# A minibinder for the flagellar assembly protein FliW

The binder covers a surface of FliW from Clostridioides mangenotii made of strands, the loops around them and a bit of helix, where leucines and phenylalanines lie among polar and charged side chains. All structures and binding effects described here are inferred by computation, not observed in experiments.

Target sequence: MNVEFRKPLLGFDNLNKFEILDVEANPLFNEINSTEDKNISFLSISPFAVDEDYEIDLSDSDIKDLEIENPEDVILLNIITLGESLATSTVNMRAPIVLNINKELASQIVIQNDKYDIKTPFKLRGDK

Starting binder, 79 residues: NARNPPNAKYAVLLIDAGEEEPERFATLEDLAIYVVFGLGLNPAKFVYALAEIFDTFETMEDDSGEAVIEGYRVRLRRL

Backbone model:
């Protein structure tokens, strides 16, 4: 799936076009590849795999910029930094990528409160 | 550390990285992470590596098979 970013990934203001790939073996993960700089790629996970109660508030300008018409069109992708295992990996829960799958538009949105962290330890939902 | 747990289900040998002894993992995800770092790949290639490893395990007829990850050969074994 090819997407255009309306708010860029932090630190990559000049890159707006990405390809998002799924993993059949584990559909919670996505590869996010710049189509403008082949050296720039990211790994994401669904934030709900980390925190089942994860919630964000989109501003009216974000809803407008992403052309969101229905809540069902929205997918959240959060950048994960791999450690030597998933258990030592961290997820940026403070700056989700908000994707409109029907419009193929995305933005990285920074959450303005203290509820979530940039380096949240990865933990699969369910087991303790 | 994800390597060589007592409940390992999968093994991998990074042939083209010069490994002589396989490493064992309980999950394909941890095996794929090991492959990505062991081959010096961009961590985002984890998604692609996991897909190739998964497909190799699904299609191999014996307890072992070989995958090619970004041009590098890796040997896979089901324990």
């Amino acid at each position: 799936m090819n997407v255009e970013f309306r708010k860029p990934l932090l630190g990559f203001d000049n890159l707006n076009k990405f390809e998002i790939l799924d993993v059949e073996a584990n559909p919670l993960f996505n590869e996010i590849n710049s189509t403008e700089d082949k050296n720039i790629s990211f790994l994401s996970i669904s934030p709900f795999a980390v925190d089942e109660d994860y919630e964000i508030d989109l501003s009216d300008s974000d809803i407008k910029d992403l052309e969101i018409e229905n809540p069902e069109d929205v997918i959240l992708l959060n950048i994960i930094t791999l450690g030597e295992s998933l258990a030592t990996s961290t997820v940026n829960m403070r700056a989700p990528i908000v994707l409109n799958i029907n419009k193929e538009l995305a933005s990285q949105i920074v959450i303005q409160n203290d509820k979530y962290d940039i380096k949240t330890p990865f933990k699969l939902r369910g087991d303790k | 550390n994800a390597r060589n747990p007592p409940n390992a289900k999968y093994a991998v040998l990074l042939i083209d990285a010069g490994e002589e002894e396989p490493e064992r993992f309980a999950t394909l995800e941890d095996l794929a992470i090991y492959v990505v770092f062991g081959l010096g790949l961009n961590p985002a290639k984890f998604v692609y590596a996991l897909a190739e490893i998964f497909d190799t395990f699904e299609t191999m007829e014996d307890d072992s098979g070989e995958a090619v990850i970004e041009g590098y050969r890796v040997r896979l074994r089901r324990l």

At the start, binder helix 1 lies along target residues L82 to L86, while helix 2 reaches target V23, F29, E31 and S41 to L43. Each mutant is compared with the parent sequence, the highest-ranking design up to that point.

## Helix 2 and its neighbours

The first mutant changes V to R at position 47, and predicted affinity falls sharply. The binder's valine in helix 2 rests against target V23, F29 and N30; with arginine, the complex cannot be modelled reliably. A long, charged side chain probably fits poorly in this largely nonpolar spot.

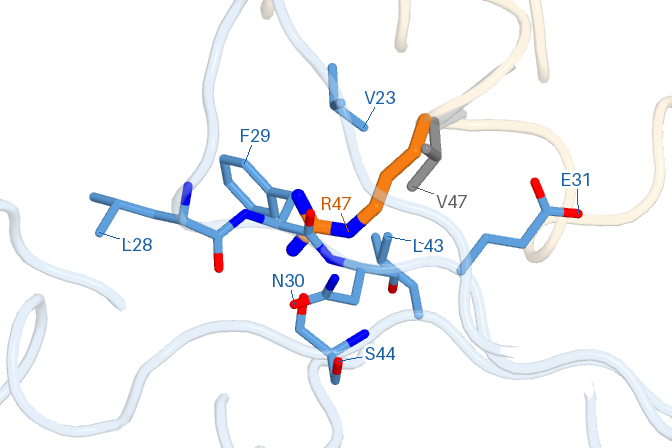
V to R at position 47, overlaid on the parent's pose near target V23, F29 and N30, with the old side chain gray, the new one orange and target residues blue. Throughout, dashed lines are the polar contacts of just the one model drawn; only those that persist from model to model count as bonds in the text.

With N to H at position 42 and F to E at position 54, predicted binding is much stronger. Binder loop residue 42 only grazes the target before and after. In helix 2, F54 lies against target A25, whereas E54 forms a salt bridge with target R125. Binder P43, F46 and V47 also gain contact with target L82, L124 and L43, respectively. The charge pair and closer packing may both help, but neither mutation is tested alone. Both enter the parent sequence.

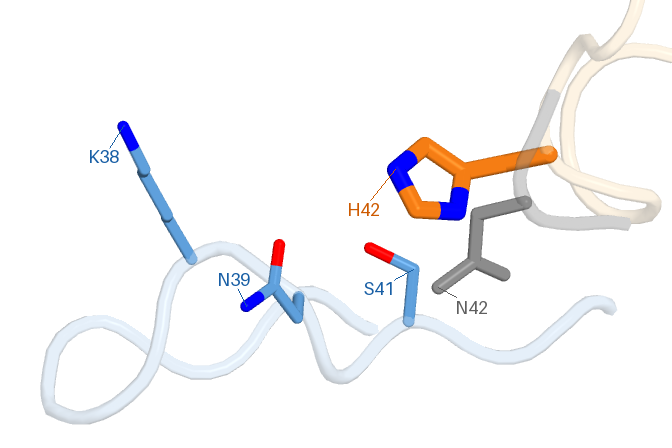
N to H at position 42, with target K38, N39 and S41.

Changing L to M at position 50 lowers predicted affinity. This helix 2 leucine just brushes target L124, and methionine holds no consistent contact. Binder F46 also loses target L124, and the bridge from binder E54 to target R125 disappears, so the leucine may support the packing around it.

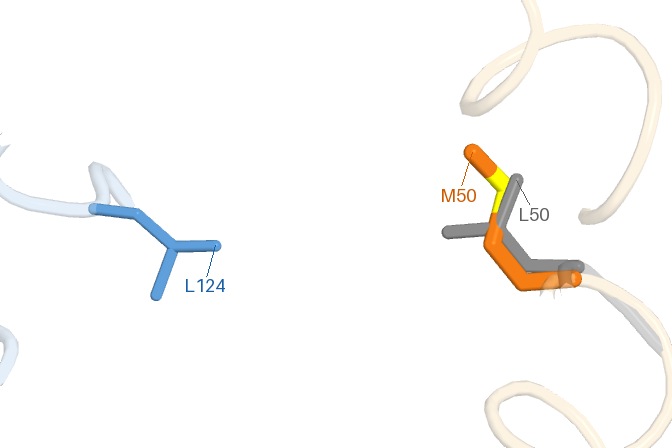
L to M at position 50, beside target L124.

A mutant with F to G at position 37 and P to W at position 43 ranks far lower. Both original residues, in helices 1 and 2 respectively, sit against target L82. Tryptophan keeps that contact, but glycine does not, and binder I33 loses it too. Thinner nonpolar cover over the target leucine is a plausible cause, though tryptophan's bulk could contribute.

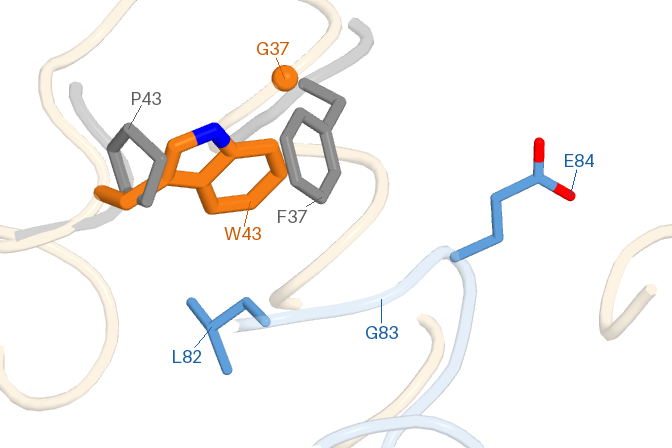
P to W at position 43 and F to G at position 37, with target L82, G83 and E84.

Predicted affinity increases with Y to R at position 48. The helix 2 tyrosine hydrogen-bonds to the backbone of target D22 and leans on target V23 and E31. Arginine trades these for a salt bridge with target E31, and binder A44 regains its starting contacts with target S41 and F42. A positive charge appears to suit this acidic neighbour better than an aromatic ring. R48 joins the parent sequence.

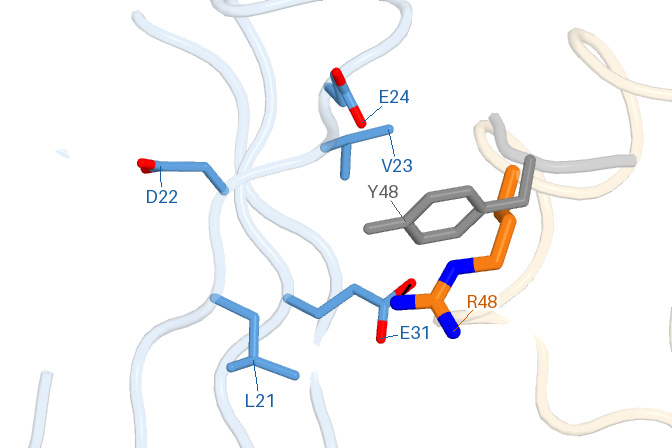
Y to R at position 48, with target D22, V23 and E31.

## Contacts with the target's L82 to L86 stretch and strands

The mutation I to A at position 33 is expected to reduce affinity greatly. From helix 1, the isoleucine spans target L82, E84, S85 and L86, and the alanine mutant has no dependable binding pose. A methyl group is probably too small to fill the space between the target leucines.

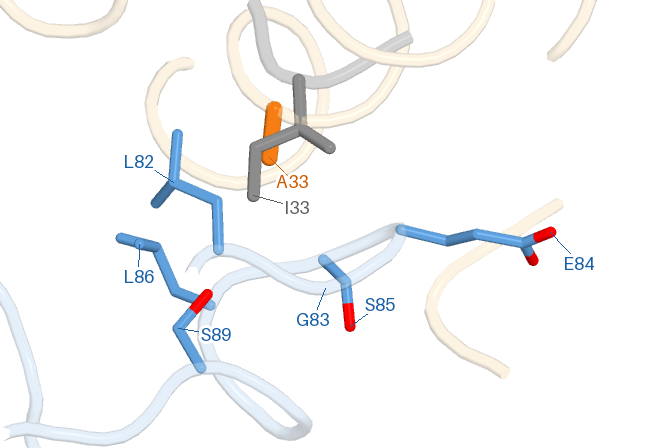
I to A at position 33, with target L82, E84, S85 and L86.

Changing A to V at position 44 leaves predicted affinity about the same. The helix 2 alanine touches target S41 and F42. Valine additionally reaches target E31 and L43, and binder R48 now packs against E31. There is evidently room for a larger side chain, but the extra contact brings no predicted benefit, and the parent keeps alanine.

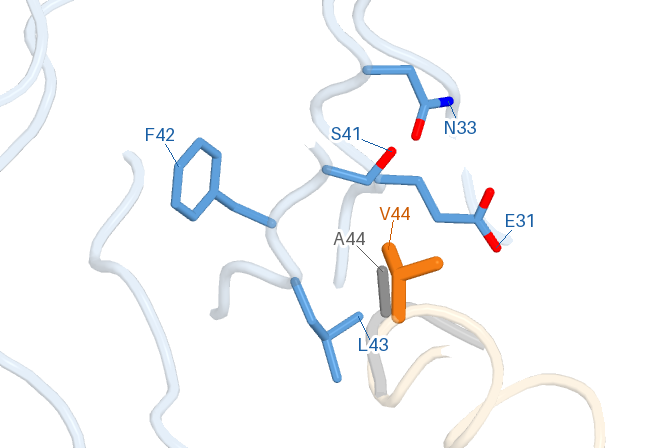
A to V at position 44, with target E31, S41, F42 and L43.

Predicted binding is much weaker with D to M at position 30 and V to M at position 47. In the parent, helix 1 residue D30 lies against target S85 and hydrogen-bonds to the backbone of target L86, while binder V47 nestles among target V23, F29 and L43. The mutant's placement is uncertain. Methionine may be unable to replace the hydrogen bond, too long for the valine's site, or both.

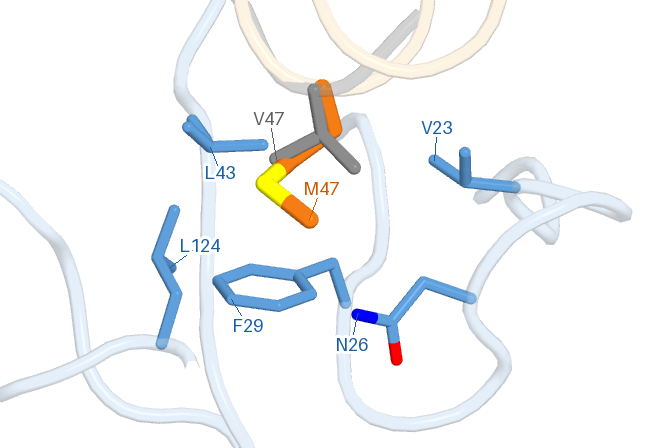
V to M at position 47, overlaid on the parent's pose with target V23, F29 and L43.

The mutant with A to V at position 2 ranks level with the parent. In the binder's N-terminal loop, alanine skims target S85 and valine makes fuller contact. Covering a small polar residue from a loop probably offers little, and the mutation is not kept.

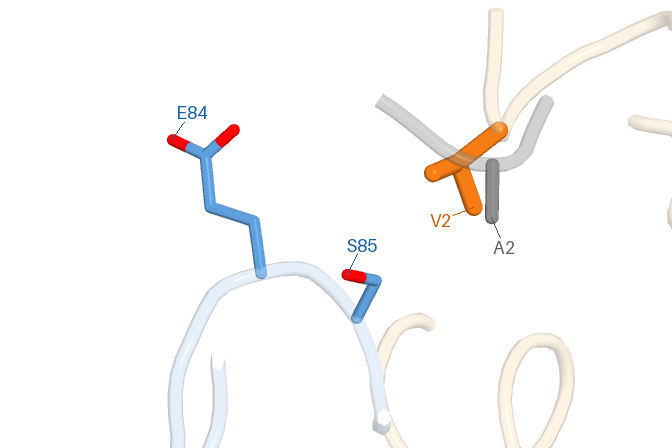
A to V at position 2, with target E84 and S85.

## The side of the interface around target L86 and L124

Predicted affinity decreases with E to D at position 29 and E to D at position 54. Either acid at position 29, in helix 1, lies against target L86 and L124. Binder E54 is only marginally in touch with target R125 in the current parent, as is D54 in the mutant. Binder F37 gains contact with target G83. Both mutations shorten a side chain while keeping its charge, but the contacts do not explain the decrease.

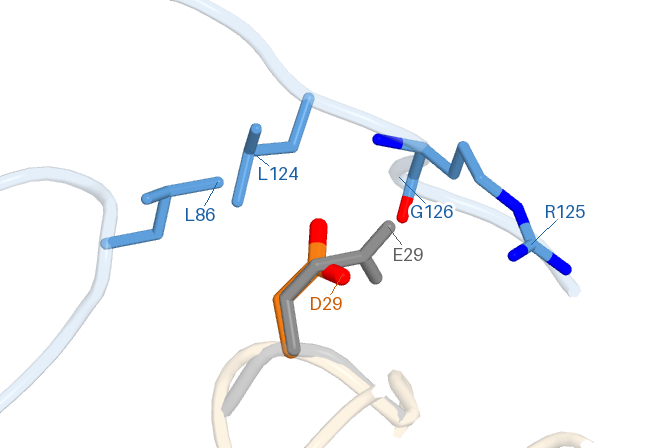
E to D at position 29, with target L86, L124 and R125.

With D to T at position 30 alone, predicted affinity drops steeply. No trustworthy pose remains to preserve the aspartate's contact with target S85 or its hydrogen bond to the backbone of target L86. Threonine can form hydrogen bonds, but it is uncharged and branches close to the helix. The site may therefore need the reach and geometry of aspartate's carboxylate.

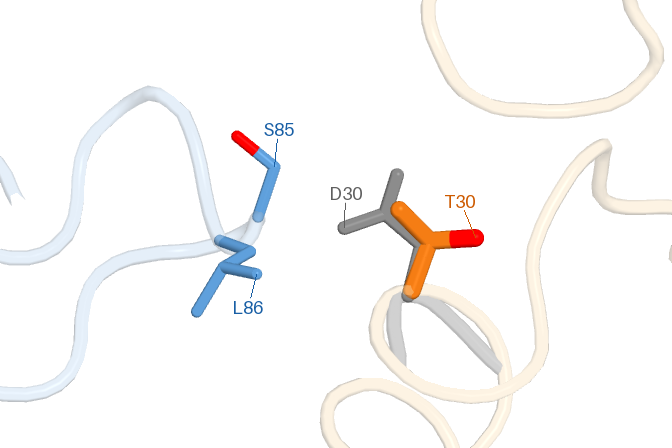
D to T at position 30, overlaid on the parent's pose beside target S85 and L86.

Combining E to K at position 29 with L to A at position 50 gives a mutant that ranks far lower. The parent's glutamate lies on target L86 and L124, with its leucine at the fringe of L124; the mutant cannot be placed with confidence. Reversing a charge near target R125 and removing nonpolar bulk are both possible causes, and their effects cannot be separated.

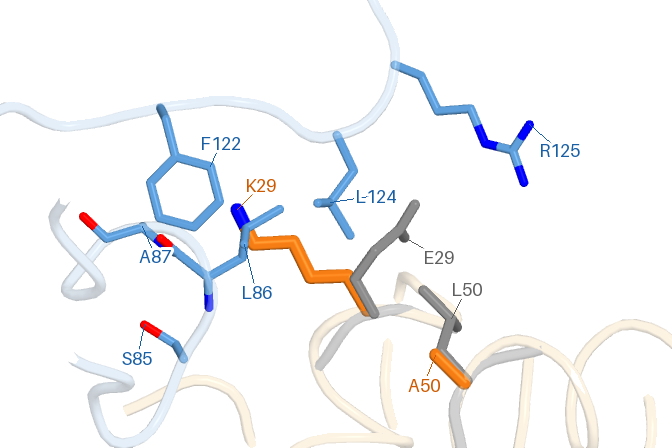
E to K at position 29 and L to A at position 50, overlaid on the parent's pose with target L86, L124 and R125.

## The target's E31 edge and L82 patch

Predicted binding is essentially unchanged by A to S at position 44. Serine touches target S41 and F42 just as alanine does. Together with the valine mutant, this suggests that the position accepts small side chains, polar or not. The parent again keeps alanine.

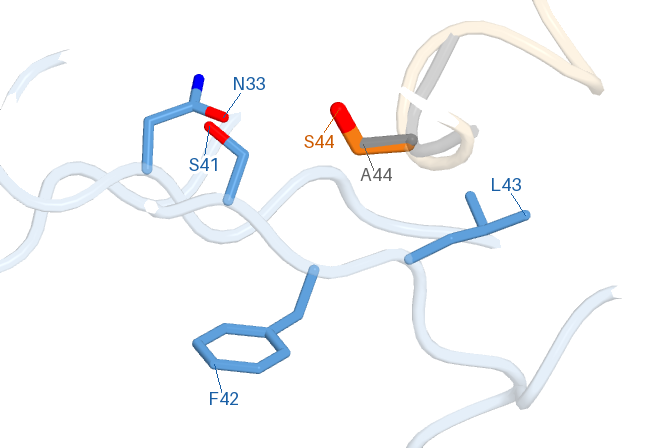
A to S at position 44, with target S41, F42 and L43.

Changing R to I at position 48 is expected to reduce affinity. The salt bridge with target E31 is gone, and isoleucine makes only glancing contact with target V23 and E31. Tyrosine also ranks below arginine here, supporting the inference that length and positive charge are what suit the site.

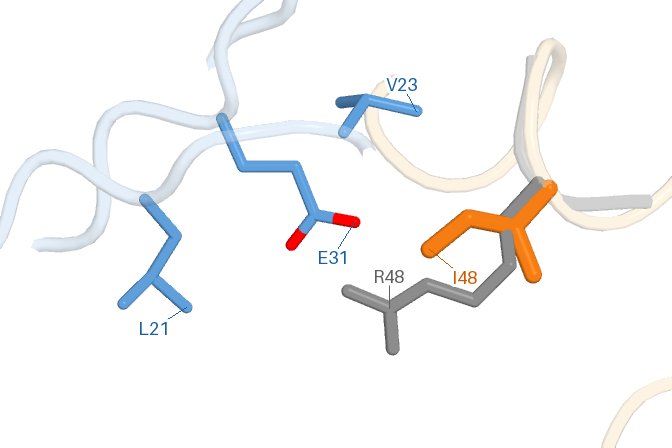
R to I at position 48, with target L21, V23 and E31.

With I to V at position 33 and P to A at position 43, predicted affinity falls a long way. Valine retains target L82, E84 and S85 but no longer reaches L86, while alanine, like proline, touches target L82. Binder D30 loses its packing against target S85, and binder H42 gains contact with target N39. A shorter residue 33 fits the earlier alanine result, although losing the proline could also matter.

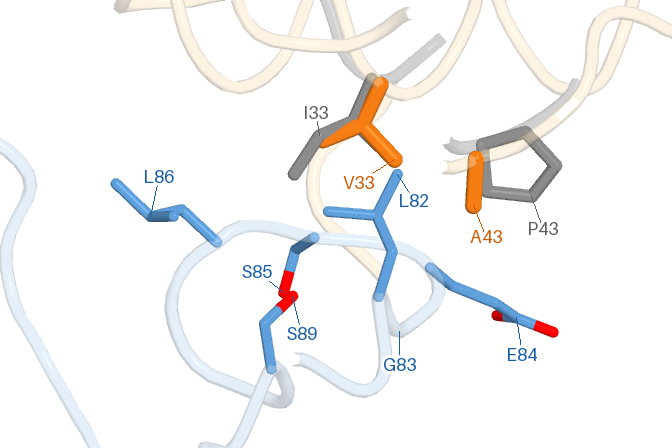
I to V at position 33 and P to A at position 43, with target L82, E84, S85 and L86.

Predicted binding is far weaker with D to L at position 30 and F to L at position 37. No convincing pose emerges. Leucine's side chain cannot reproduce the aspartate's hydrogen bond to target L86, and it offers target L82 less surface than phenylalanine. Since replacing D30 alone already carries a large predicted cost, this mutant says little about position 37.

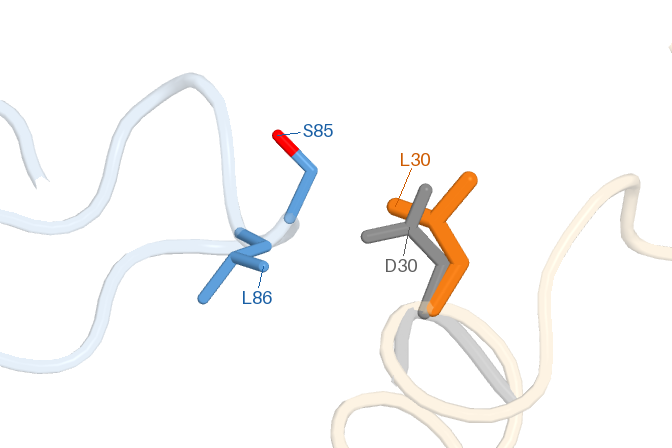
D to L at position 30, overlaid on the parent's pose beside target S85 and L86.

Pairing A to V at position 44 with K to H at position 45 makes little difference to predicted affinity. Valine again extends from target S41 and F42 to E31 and L43. The helix 2 lysine forms a salt bridge with target E31, whereas histidine has no lasting contact. Because the valine alone is also neutral, that bridge seems dispensable, perhaps because binder R48 pairs with the same glutamate. Neither mutation is carried forward.

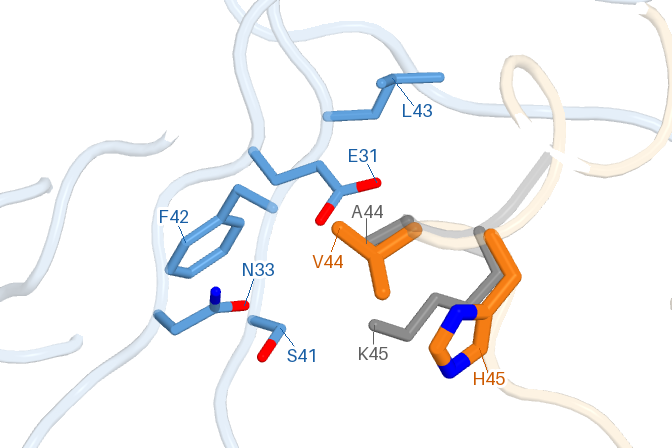
A to V at position 44 and K to H at position 45, with target E31, S41, F42 and L43.

## The whole interface

The best design carries N to H at position 42, Y to R at position 48 and F to E at position 54. It ranks far higher than the start, and its interface is predicted with confidence.

Final binder: NARNPPNAKYAVLLIDAGEEEPERFATLEDLAIYVVFGLGLHPAKFVRALAEIEDTFETMEDDSGEAVIEGYRVRLRRL

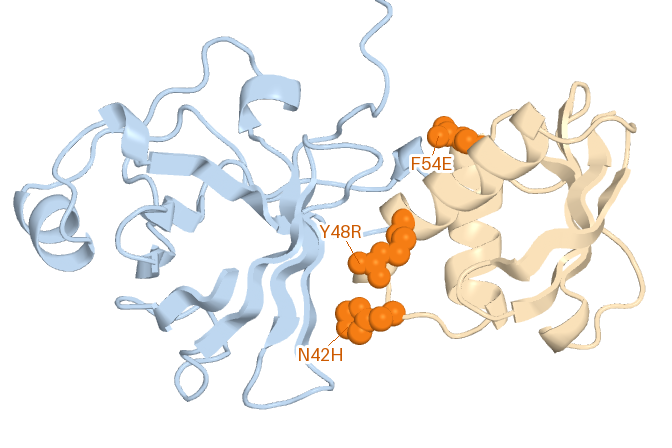
The final complex, with the target pale blue, the binder pale orange and side chains that differ from the start as orange spheres.

On helix 1, the predictions favor aspartate at position 30, to hydrogen-bond with the backbone of target L86, and isoleucine at 33, to span target L82 to L86. Binder E29 and F37 flank them and are best retained, though the evidence comes only from double mutants.

On helix 2, the predictions favor a compact nonpolar valine at 47, against target V23, F29 and L43, arginine at 48, opposite target E31, and leucine at 50. Binder P43 and F46 add nonpolar cover over target L82, but neither is tested alone. H42 and E54 are favored as a pair, although the E54 salt bridge does not persist in the final model. Positions 2, 44 and 45 tolerate the changes tried.

The main things to avoid, by these predictions, are replacing D30, shrinking I33, stripping nonpolar cover from target L82 and putting a long, charged side chain at position 47.